Redesigning an antibody Fv against a bacterial PPC domain

A tryptophan stood out in this site on a bacterial PPC domain-containing protein, in a strand that paired backbone to backbone with the antibody's third heavy-chain loop. The light chain met a neighbouring helix and several charged residues. Every effect reported here rests on a predicted interface, so structures and outcomes alike were computed, not measured.

Target: MEYEEGKTGRIFVLRFDHGDDFVSLIHSFAKEKQIKIGYLHVIGAFLASDIVTGPKRPVLPPQLNWTSFSEGWEVLGFGTILWENGEPRIHVHAGLGKGKNTLLGCVRKRADVFLTIEAVITEITDIKACRKFNRKAGVSILDFT

Starting Fv: VH: QVQLVQSGAEVKKPGSSVKVSCKASGGTISYLPVSWVRQAPGQGLEWMGWIIPLNGKTNYAQKFQGRVIITADESSNTAYMELNSLKSEDTAVYYCAKRNLGGVVPEGEKPTGKYIIWGQGTMVTVSS VL: DIVLTQTPLSLPVSLGDQASISCRSSQSTDDEYRYSELHWYLQKPGQSPKLLIYKESNRDSGVPDRFSGSGSGTDFTLKISRVEAEDLGVYFCSQTDRSRRMTFGAGTKLELK

Predicted complex (target, then binder):
């Protein structure tokens, strides 16, 4: 385990409107506001997206299961904002509900907002952290250098 | 099974306007973009813009900005494309198209319907 | 703006031939923050475009399995394993970006020798 201790910075409360691309707008917002490290909570609904619903096998790098959904789903999400190669990297996992059906996965592609999404972004200050490609893992991970 | 049925062919004079309709059946047009695409005779396809009927949000191709107006009427489940200041170069077939909503599709499973639905097209002829 | 370059522009074939059509995009479909979808259409004379392949490699409902799409990033291929008379027409690739703006290739005419 590795860690850094930081402090709460700026707090942003965001409203997304119907038809917005959640992923693109968070990325643009983090870049515009220069949020170097943060986390976000998300509530509302997605109309449609493709999400990663886990690895196919426990191998490195992992091959991914992709699941498409549409027609509006309740969303409870949590994510992190870090930077890799001079760009914000948004990493969001969402629980999704529609009737008795549930999905849980990583939102990496376009996620269309249904009616509205409310998000709270909390900036973390006084630490050095980024997302960095790890050759051993074959993916980009949190790095404290 | 969504179907898109467009209004009939039109013959217009230069400088006039045309309004083409696109009525959906078997599903609502409200939640996703309805796109308009045109094809001049012997030419490729050219995207004009879209509307999300639920909130009236539009997105227009730069070439048509200022000349095209895309609207929708949710109560009639119909989208409209109006093109103003018509020129002979606007002679084309005009199509509407939209993505179909299909529920959950796990990787490796087949969807139950078509991914994108197109209208039959509307010929608009601009001649003196 | 996305630019799609199709090759060849004309593809003469005999029935039963294998056919291969290329599409190169100026914008990768693998870009996480510039997500886009690449599709393939067939248009027969006097008809609207008919979707064949969506999201690079998925056959649309009712499309025969002799059609296959492949590729990633910027380079994509549509293959027809055995051309039939009903397959003649113009093939377009299309890319829909994150703002759902559509771009089309110039087309490839599949025609008899």
């Amino acid at each position: 385990m590795e860690y850094e201790e930081g402090k709460t910075g700026r707090i942003f409360v965001l409203r997304f409107d119907h038809g917005d691309d959640f992923v693109s707008l968070i990325h643009s917002f983090a870049k515009e506001k220069q949020i170097k490290i943060g986390y976000l909570h998300v509530i509302g609904a997605f109309l449609a997206s493709d999400i990663v619903t886990g690895p196919k096998r426990p191998v490195l790098p992992p091959q991914l299961n992709w699941t498409s959904f549409s027609e509006g789903w309740e969303v409870l999400g949590f994510g992190t904002i870090l930077w890799e190669n001079g760009e914000p990297r948004i990493h969001v996992h969402a629980g999704l509900g529609k009737g008795k059906n549930t999905l849980l996965g990583c939102v990496r592609k376009r996620a269309d907002v249904f009616l509205t999404i409310e998000a709270v972004i909390t900036e973390i200050t006084d630490i050095k952290a980024c997302r960095k490609f790890n050759r051993k893992a074959g993916v980009s991970i949190l790095d404290f250098t | 099974q969504v179907q898109l049925v467009q209004s009939g062919a039109e013959v217009k004079k230069p400088g006039s306007s045309v309004k083409v309709s696109c009525k959906a059946s078997g599903g609502t047009i409200s939640y996703l973009p309805v796109s308009w695409v045109r094809q001049a005779p012997g030419q490729g396809l050219e995207w004009m813009g879209w509307i999300i009927p639920l909130n009236g949000k539009t997105n227009y191709a730069q070439k048509f900005q200022g000349r095209v107006i895309i609207t929708a009427d949710e109560s009639s489940n119909t989208a409209y494309m109006e093109l103003n200041s018509l020129k002979s170069e606007d002679t084309a077939v005009y199509y509407c198209a939209k993505r179909n909503l299909g529920g959950v599709v796990p990787e490796g499973e087949k969807p139950t319907g078509k991914y994108i639905i197109w209208g039959q097209g509307t010929m608009v002829t601009v001649s003196s | 703006d996305i630019v799609l370059t199709q090759t060849p522009l004309s593809l003469p074939v005999s029935l039963g031939d294998q056919a291969s059509i290329s599409c190169r995009s100026s914008q990768s479909t693998d870009d996480e923050y510039r997500y886009s979808e690449l599709h393939w259409y067939l248009q027969k004379p006097g008809q609207s475009p008919k979707l064949l392949i969506y999201k690079e490699s998925n056959r649309d409902s009712g499309v025969p399995d002799r059609f296959s799409g492949s590729g990633s990033g910027t380079d994509f291929t549509l293959k027809i394993s055995r051309v039939e008379a009903e397959d003649l027409g113009v093939y377009f690739c299309s890319q829909t970006d994150r703002s759902r703006r559509m771009t089309f290739g110039a087309g490839t005419k599949l025609e008899l020798k």

H: and L: mark the antibody's heavy and light chains, each numbered sequentially; unprefixed residues are the target's. Each design was built on the baseline, the best design up to that point.

Checked in silico, H:G102E with H:E107K looked like a major downgrade. In CDR-H3, H:Gly102 had hydrogen bonded to Ser70, while H:Glu107 had paired with the backbone of that tryptophan, Trp66, and formed a salt bridge with Lys56. Lysine facing lysine may have been repulsive, but there was no reliable pose to inspect.

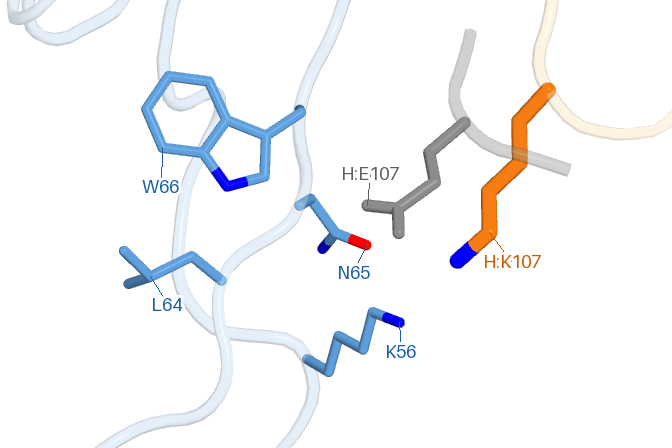
H:E107K overlaid on the earlier pose near Lys56 and Trp66, with the old side chain gray, the new one orange and target residues blue. Throughout, dashed lines are the polar contacts of just the one model drawn; the text goes by what most predictions agree on, which may be fewer bonds.

With H:I52V and L:K55T, predicted binding diminished. H:Ile52 in CDR-H2 had only grazed His18 and Gly19, and valine still grazed His18. The likelier cost was in CDR-L2, where threonine could not replace the salt bridge from L:Lys55 to Asp50.

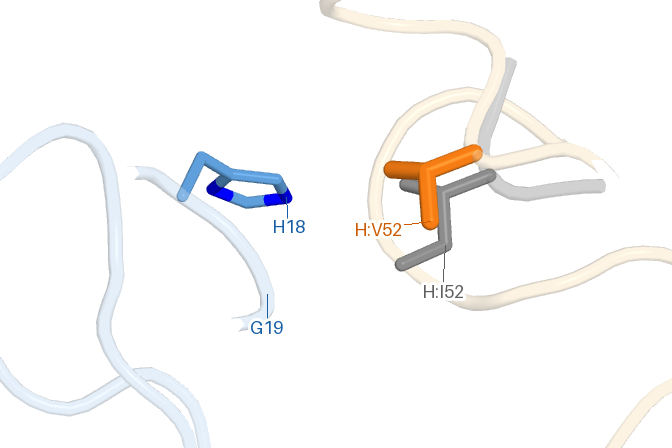
H:I52V beside His18 and Gly19.

The pair H:L32V and H:R99S roughly matched the baseline in the prediction. Shortening H:Leu32 in CDR-H1 loosened its packing against Leu47, and serine lost the faint touch of H:Arg99 on Ala48. Neither contact seemed to carry much.

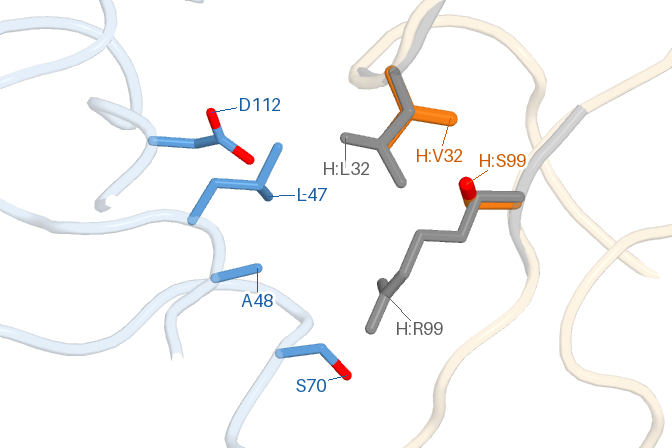
H:L32V and H:R99S near Leu47 and Ala48.

H:V104I was expected to bind neither more tightly nor more loosely. Isoleucine kept this CDR-H3 position against Trp73 and also reached Asn101, to no evident benefit.

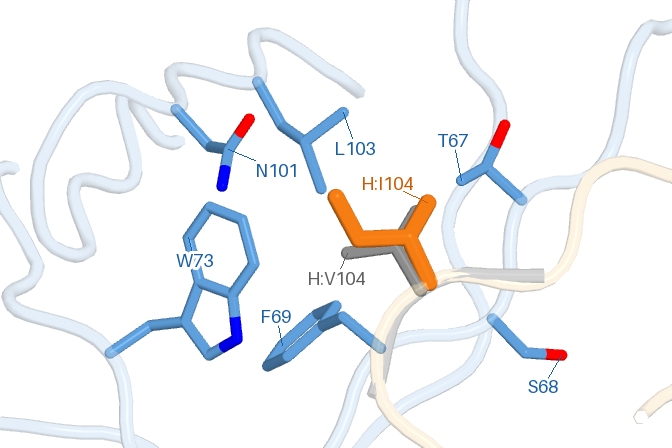
H:V104I near Trp73 and Asn101.

H:V104L with L:Y35H raised the predicted affinity. Leucine lay against both Trp73 and Leu103, plausibly burying more hydrophobic surface. In CDR-L1, histidine kept the tyrosine's contact with Arg110 but left Lys109. Either mutation could have been responsible, and both entered the baseline.

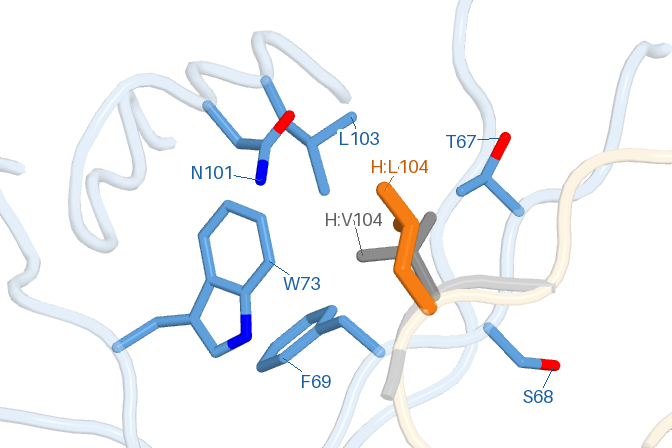
H:V104L near Trp73 and Leu103.

H:L54Y with H:E107L modelled as a severe downgrade. H:Leu54 had rested against His18, and leucine at H:107 could offer Lys56 no charge. The model found no convincing pose, leaving the blame unassigned.

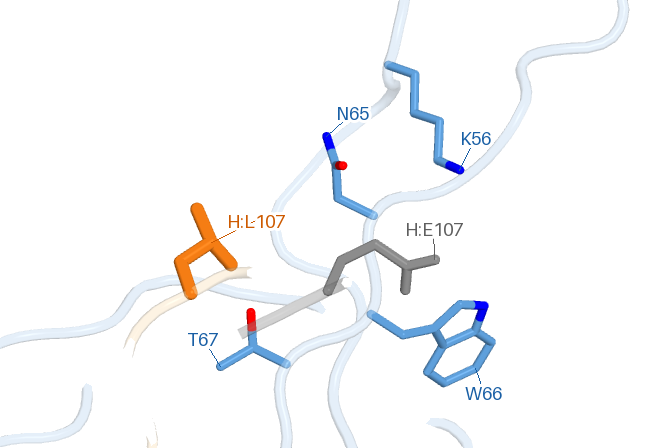
H:E107L overlaid on the earlier pose near Lys56 and Trp66.

In the design carrying H:K57I and L:H35D, computed binding fell sharply. Isoleucine removed the CDR-H2 salt bridge to Asp20. Aspartate stayed against Arg110 and hydrogen bonded to its backbone, but H:Leu101 came off Leu47 and L:Arg100 off Arg110, suggesting a wider disturbance.

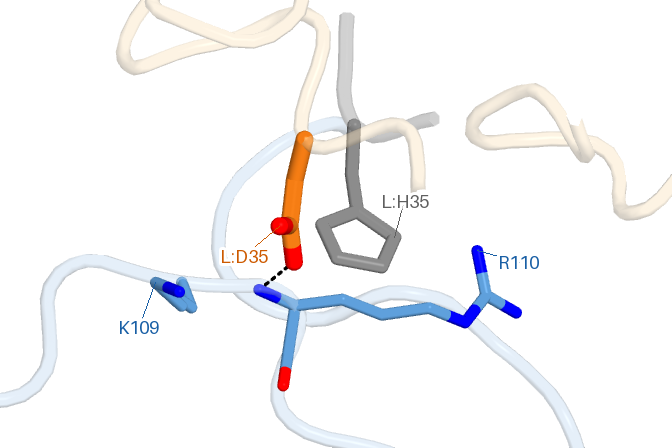
L:H35D beside Lys109 and Arg110.

H:N55E with H:E107S was predicted to underperform the baseline badly. H:Asn55 had hydrogen bonded to the His18 backbone, and serine was too short and uncharged to replace H:Glu107 opposite Lys56. Again the binder could not be placed with confidence.

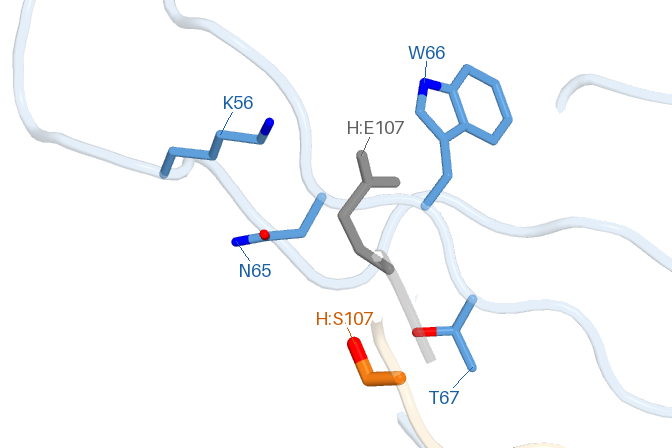
H:E107S overlaid on the earlier pose near Lys56 and Trp66.

H:G103T with H:L104N likely left affinity about where it was. Threonine lost the glycine's backbone bonds to Ser70, asparagine traded Trp73 and Leu103 for Phe69, and the loop's backbone pairing with Ser68 and Trp66 lapsed. L:His35 gained a hydrogen bond to Asp21, but the contacts hardly explained such tolerance. The baseline stayed.

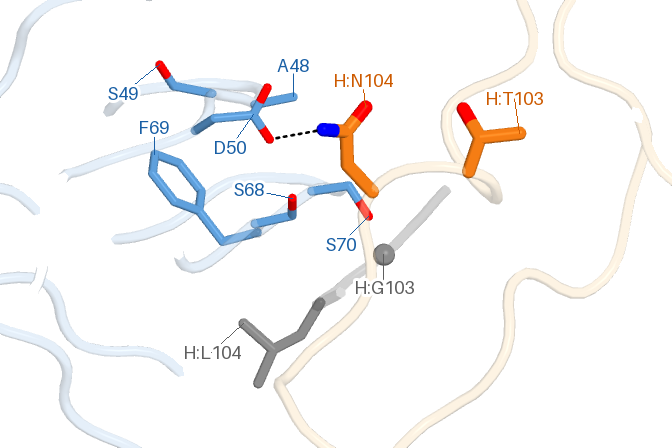
H:L104N and H:G103T near Ser68, Phe69 and Ser70, with the old binder overlaid on the new pose.

H:E107F with L:H35W lowered the predicted affinity greatly. Phenylalanine still touched Lys56, but without the salt bridge or the bonds to Trp66. Tryptophan lay against Lys109 and Arg110 much as the original tyrosine had, which pointed suspicion at the lost glutamate.

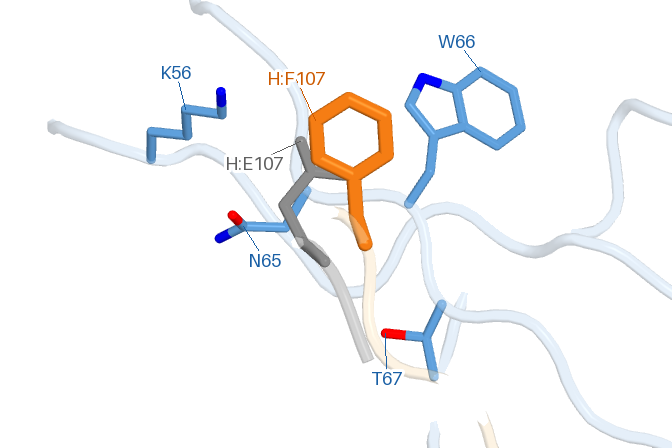
H:E107F near Lys56 and Trp66.

In silico, L:R98G looked like an upgrade. This CDR-L3 arginine had bridged to Asp21 at the start, but in the baseline it held only a backbone hydrogen bond to Arg110, which glycine kept. L:His35 now bonded to Asp21 and touched Val23, although CDR-H2 lost its bonds to His18 and Asp20. Removing a bulky cation near Arg110 may have let the light chain settle. This became the baseline.

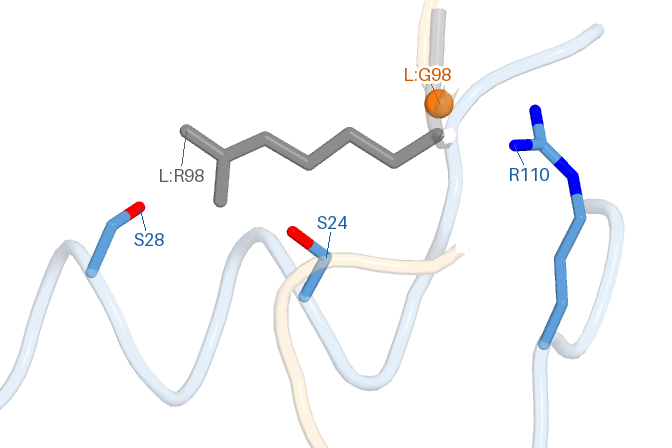
L:R98G near Ser24 and Arg110.

With H:G102T and L:Y33N, modelled binding weakened. Threonine kept the backbone bond to Ser70. Asparagine retained the tyrosine's contacts with Val23, His27 and Ile90 but lost a backbone bond to Ser24, and L:His35 left Asp21 and Val23. The CDR-H2 bonds returned, apparently without compensating.

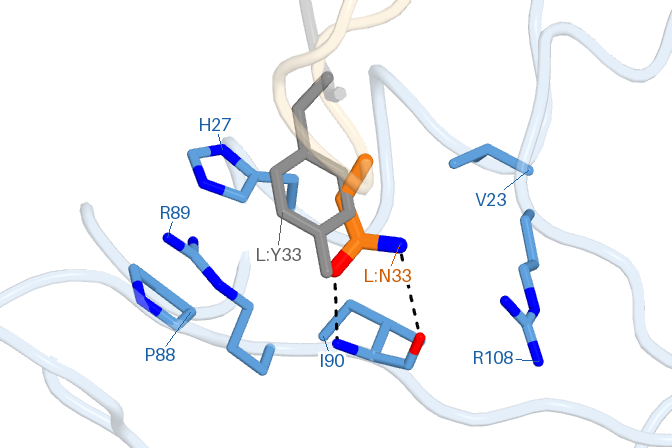
L:Y33N near Val23, His27 and Ile90.

H:G103L underperformed the baseline in the prediction. Leucine preserved the backbone bonds to Ser70 and reached Lys98, but H:Leu104 exchanged Leu103 for Phe69, and H:Glu107 packed less against Lys56. Since threonine had been tolerated in another background, this suggested a cost specific to leucine or its surroundings, not a strict need for glycine.

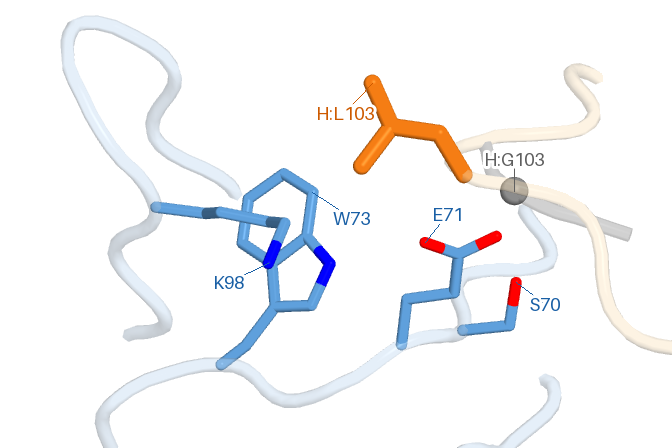
H:G103L near Ser70 and Lys98.

H:E107D with the reversion L:G98R likely made a looser binder. Aspartate maintained the Lys56 salt bridge and the Trp66 bonds. The restored arginine bonded to Ser24, while L:His35 again lost Asp21 and Val23. Undoing the earlier gain could have sufficed to explain the decline.

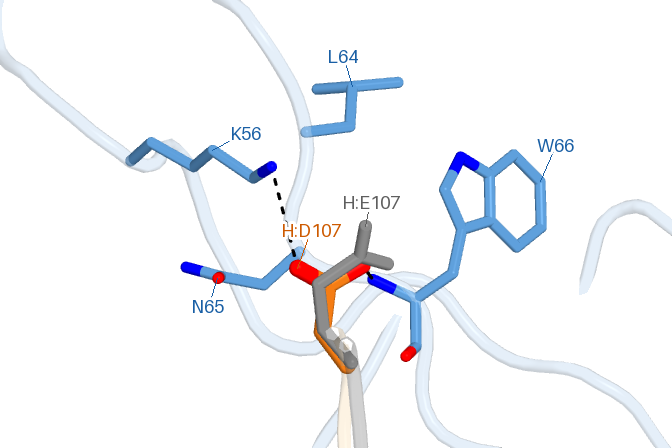
H:E107D near Lys56, Asn65 and Trp66.

H:P106Y with L:R34E increased the computed affinity. Proline had only brushed Trp66 and Thr67, whereas tyrosine packed against Thr67. Neither residue at L:34 made a lasting target contact, though an acid might suit the basic patch near CDR-L1. The contributions could not be separated, and both joined the baseline.

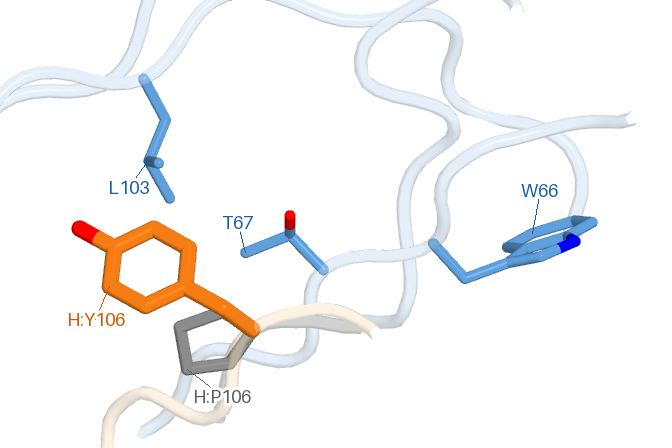
H:P106Y near Trp66 and Thr67.

H:V105S with L:K55Y came out of the calculation as a large downgrade. Serine kept the backbone bond to Ser68, but H:Gly103 lost its backbone pairing with Ser70, perhaps because valine better supports an extended strand. Tyrosine also gave up the Asp50 salt bridge.

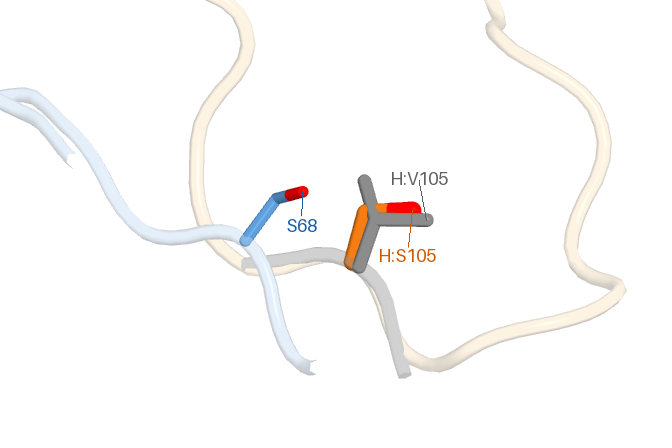
H:V105S beside Ser68.

With H:E107W and L:K55H, predicted binding diminished steeply. Tryptophan retained backbone pairing with Trp66, touched Asp50 and bonded to Ser68, but abandoned Lys56, while histidine made no stable contact. The new contacts apparently could not replace the salt bridges to Lys56 and Asp50.

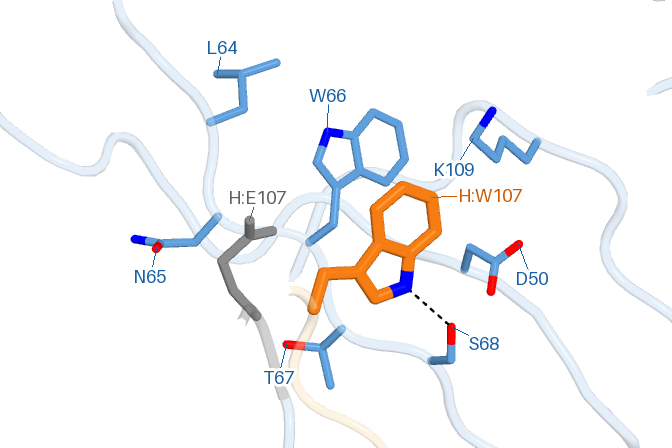
H:E107W near Asp50, Trp66 and Ser68.

The best design overall carried H:V104L, H:P106Y, L:R34E, L:Y35H and L:R98G. It had a confidently modelled interface and was predicted to bind far better than the starting Fv.

Final Fv: VH: QVQLVQSGAEVKKPGSSVKVSCKASGGTISYLPVSWVRQAPGQGLEWMGWIIPLNGKTNYAQKFQGRVIITADESSNTAYMELNSLKSEDTAVYYCAKRNLGGLVYEGEKPTGKYIIWGQGTMVTVSS VL: DIVLTQTPLSLPVSLGDQASISCRSSQSTDDEYEHSELHWYLQKPGQSPKLLIYKESNRDSGVPDRFSGSGSGTDFTLKISRVEAEDLGVYFCSQTDGSRRMTFGAGTKLELK

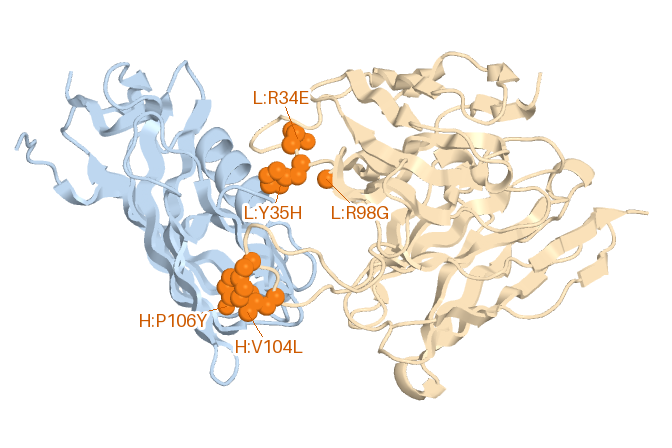
The final complex, with the target pale blue, the binder pale orange and side chains differing from the start as orange spheres.

The predictions favored a CDR-H3 whose backbone ran along Trp66, Ser68 and Ser70, with an acid at H:107 facing Lys56 and a lysine at L:55 facing Asp50. Every design lacking either charge fared worse, although each carried a second mutation. Along that loop, the preferred combination was glycine at H:102 and H:103, leucine at H:104 against Trp73 and Leu103, valine at H:105 and tyrosine at H:106 against Thr67.

On the light chain, they favored tyrosine at L:33 against the helix bearing Val23 and His27, histidine at L:35 between Asp21 and Arg110, and glycine at L:98, with glutamate at L:34 a possible help. H:Tyr31 on His18, Leu47 and Phe114 and the salt bridges from L:Glu32 to Arg89 and L:Arg100 to Asp112 persisted but were never tested. The changes to avoid, on these predictions, were neutral or basic residues at H:107, loss of the L:55 lysine, leucine at H:103 and arginine at L:98.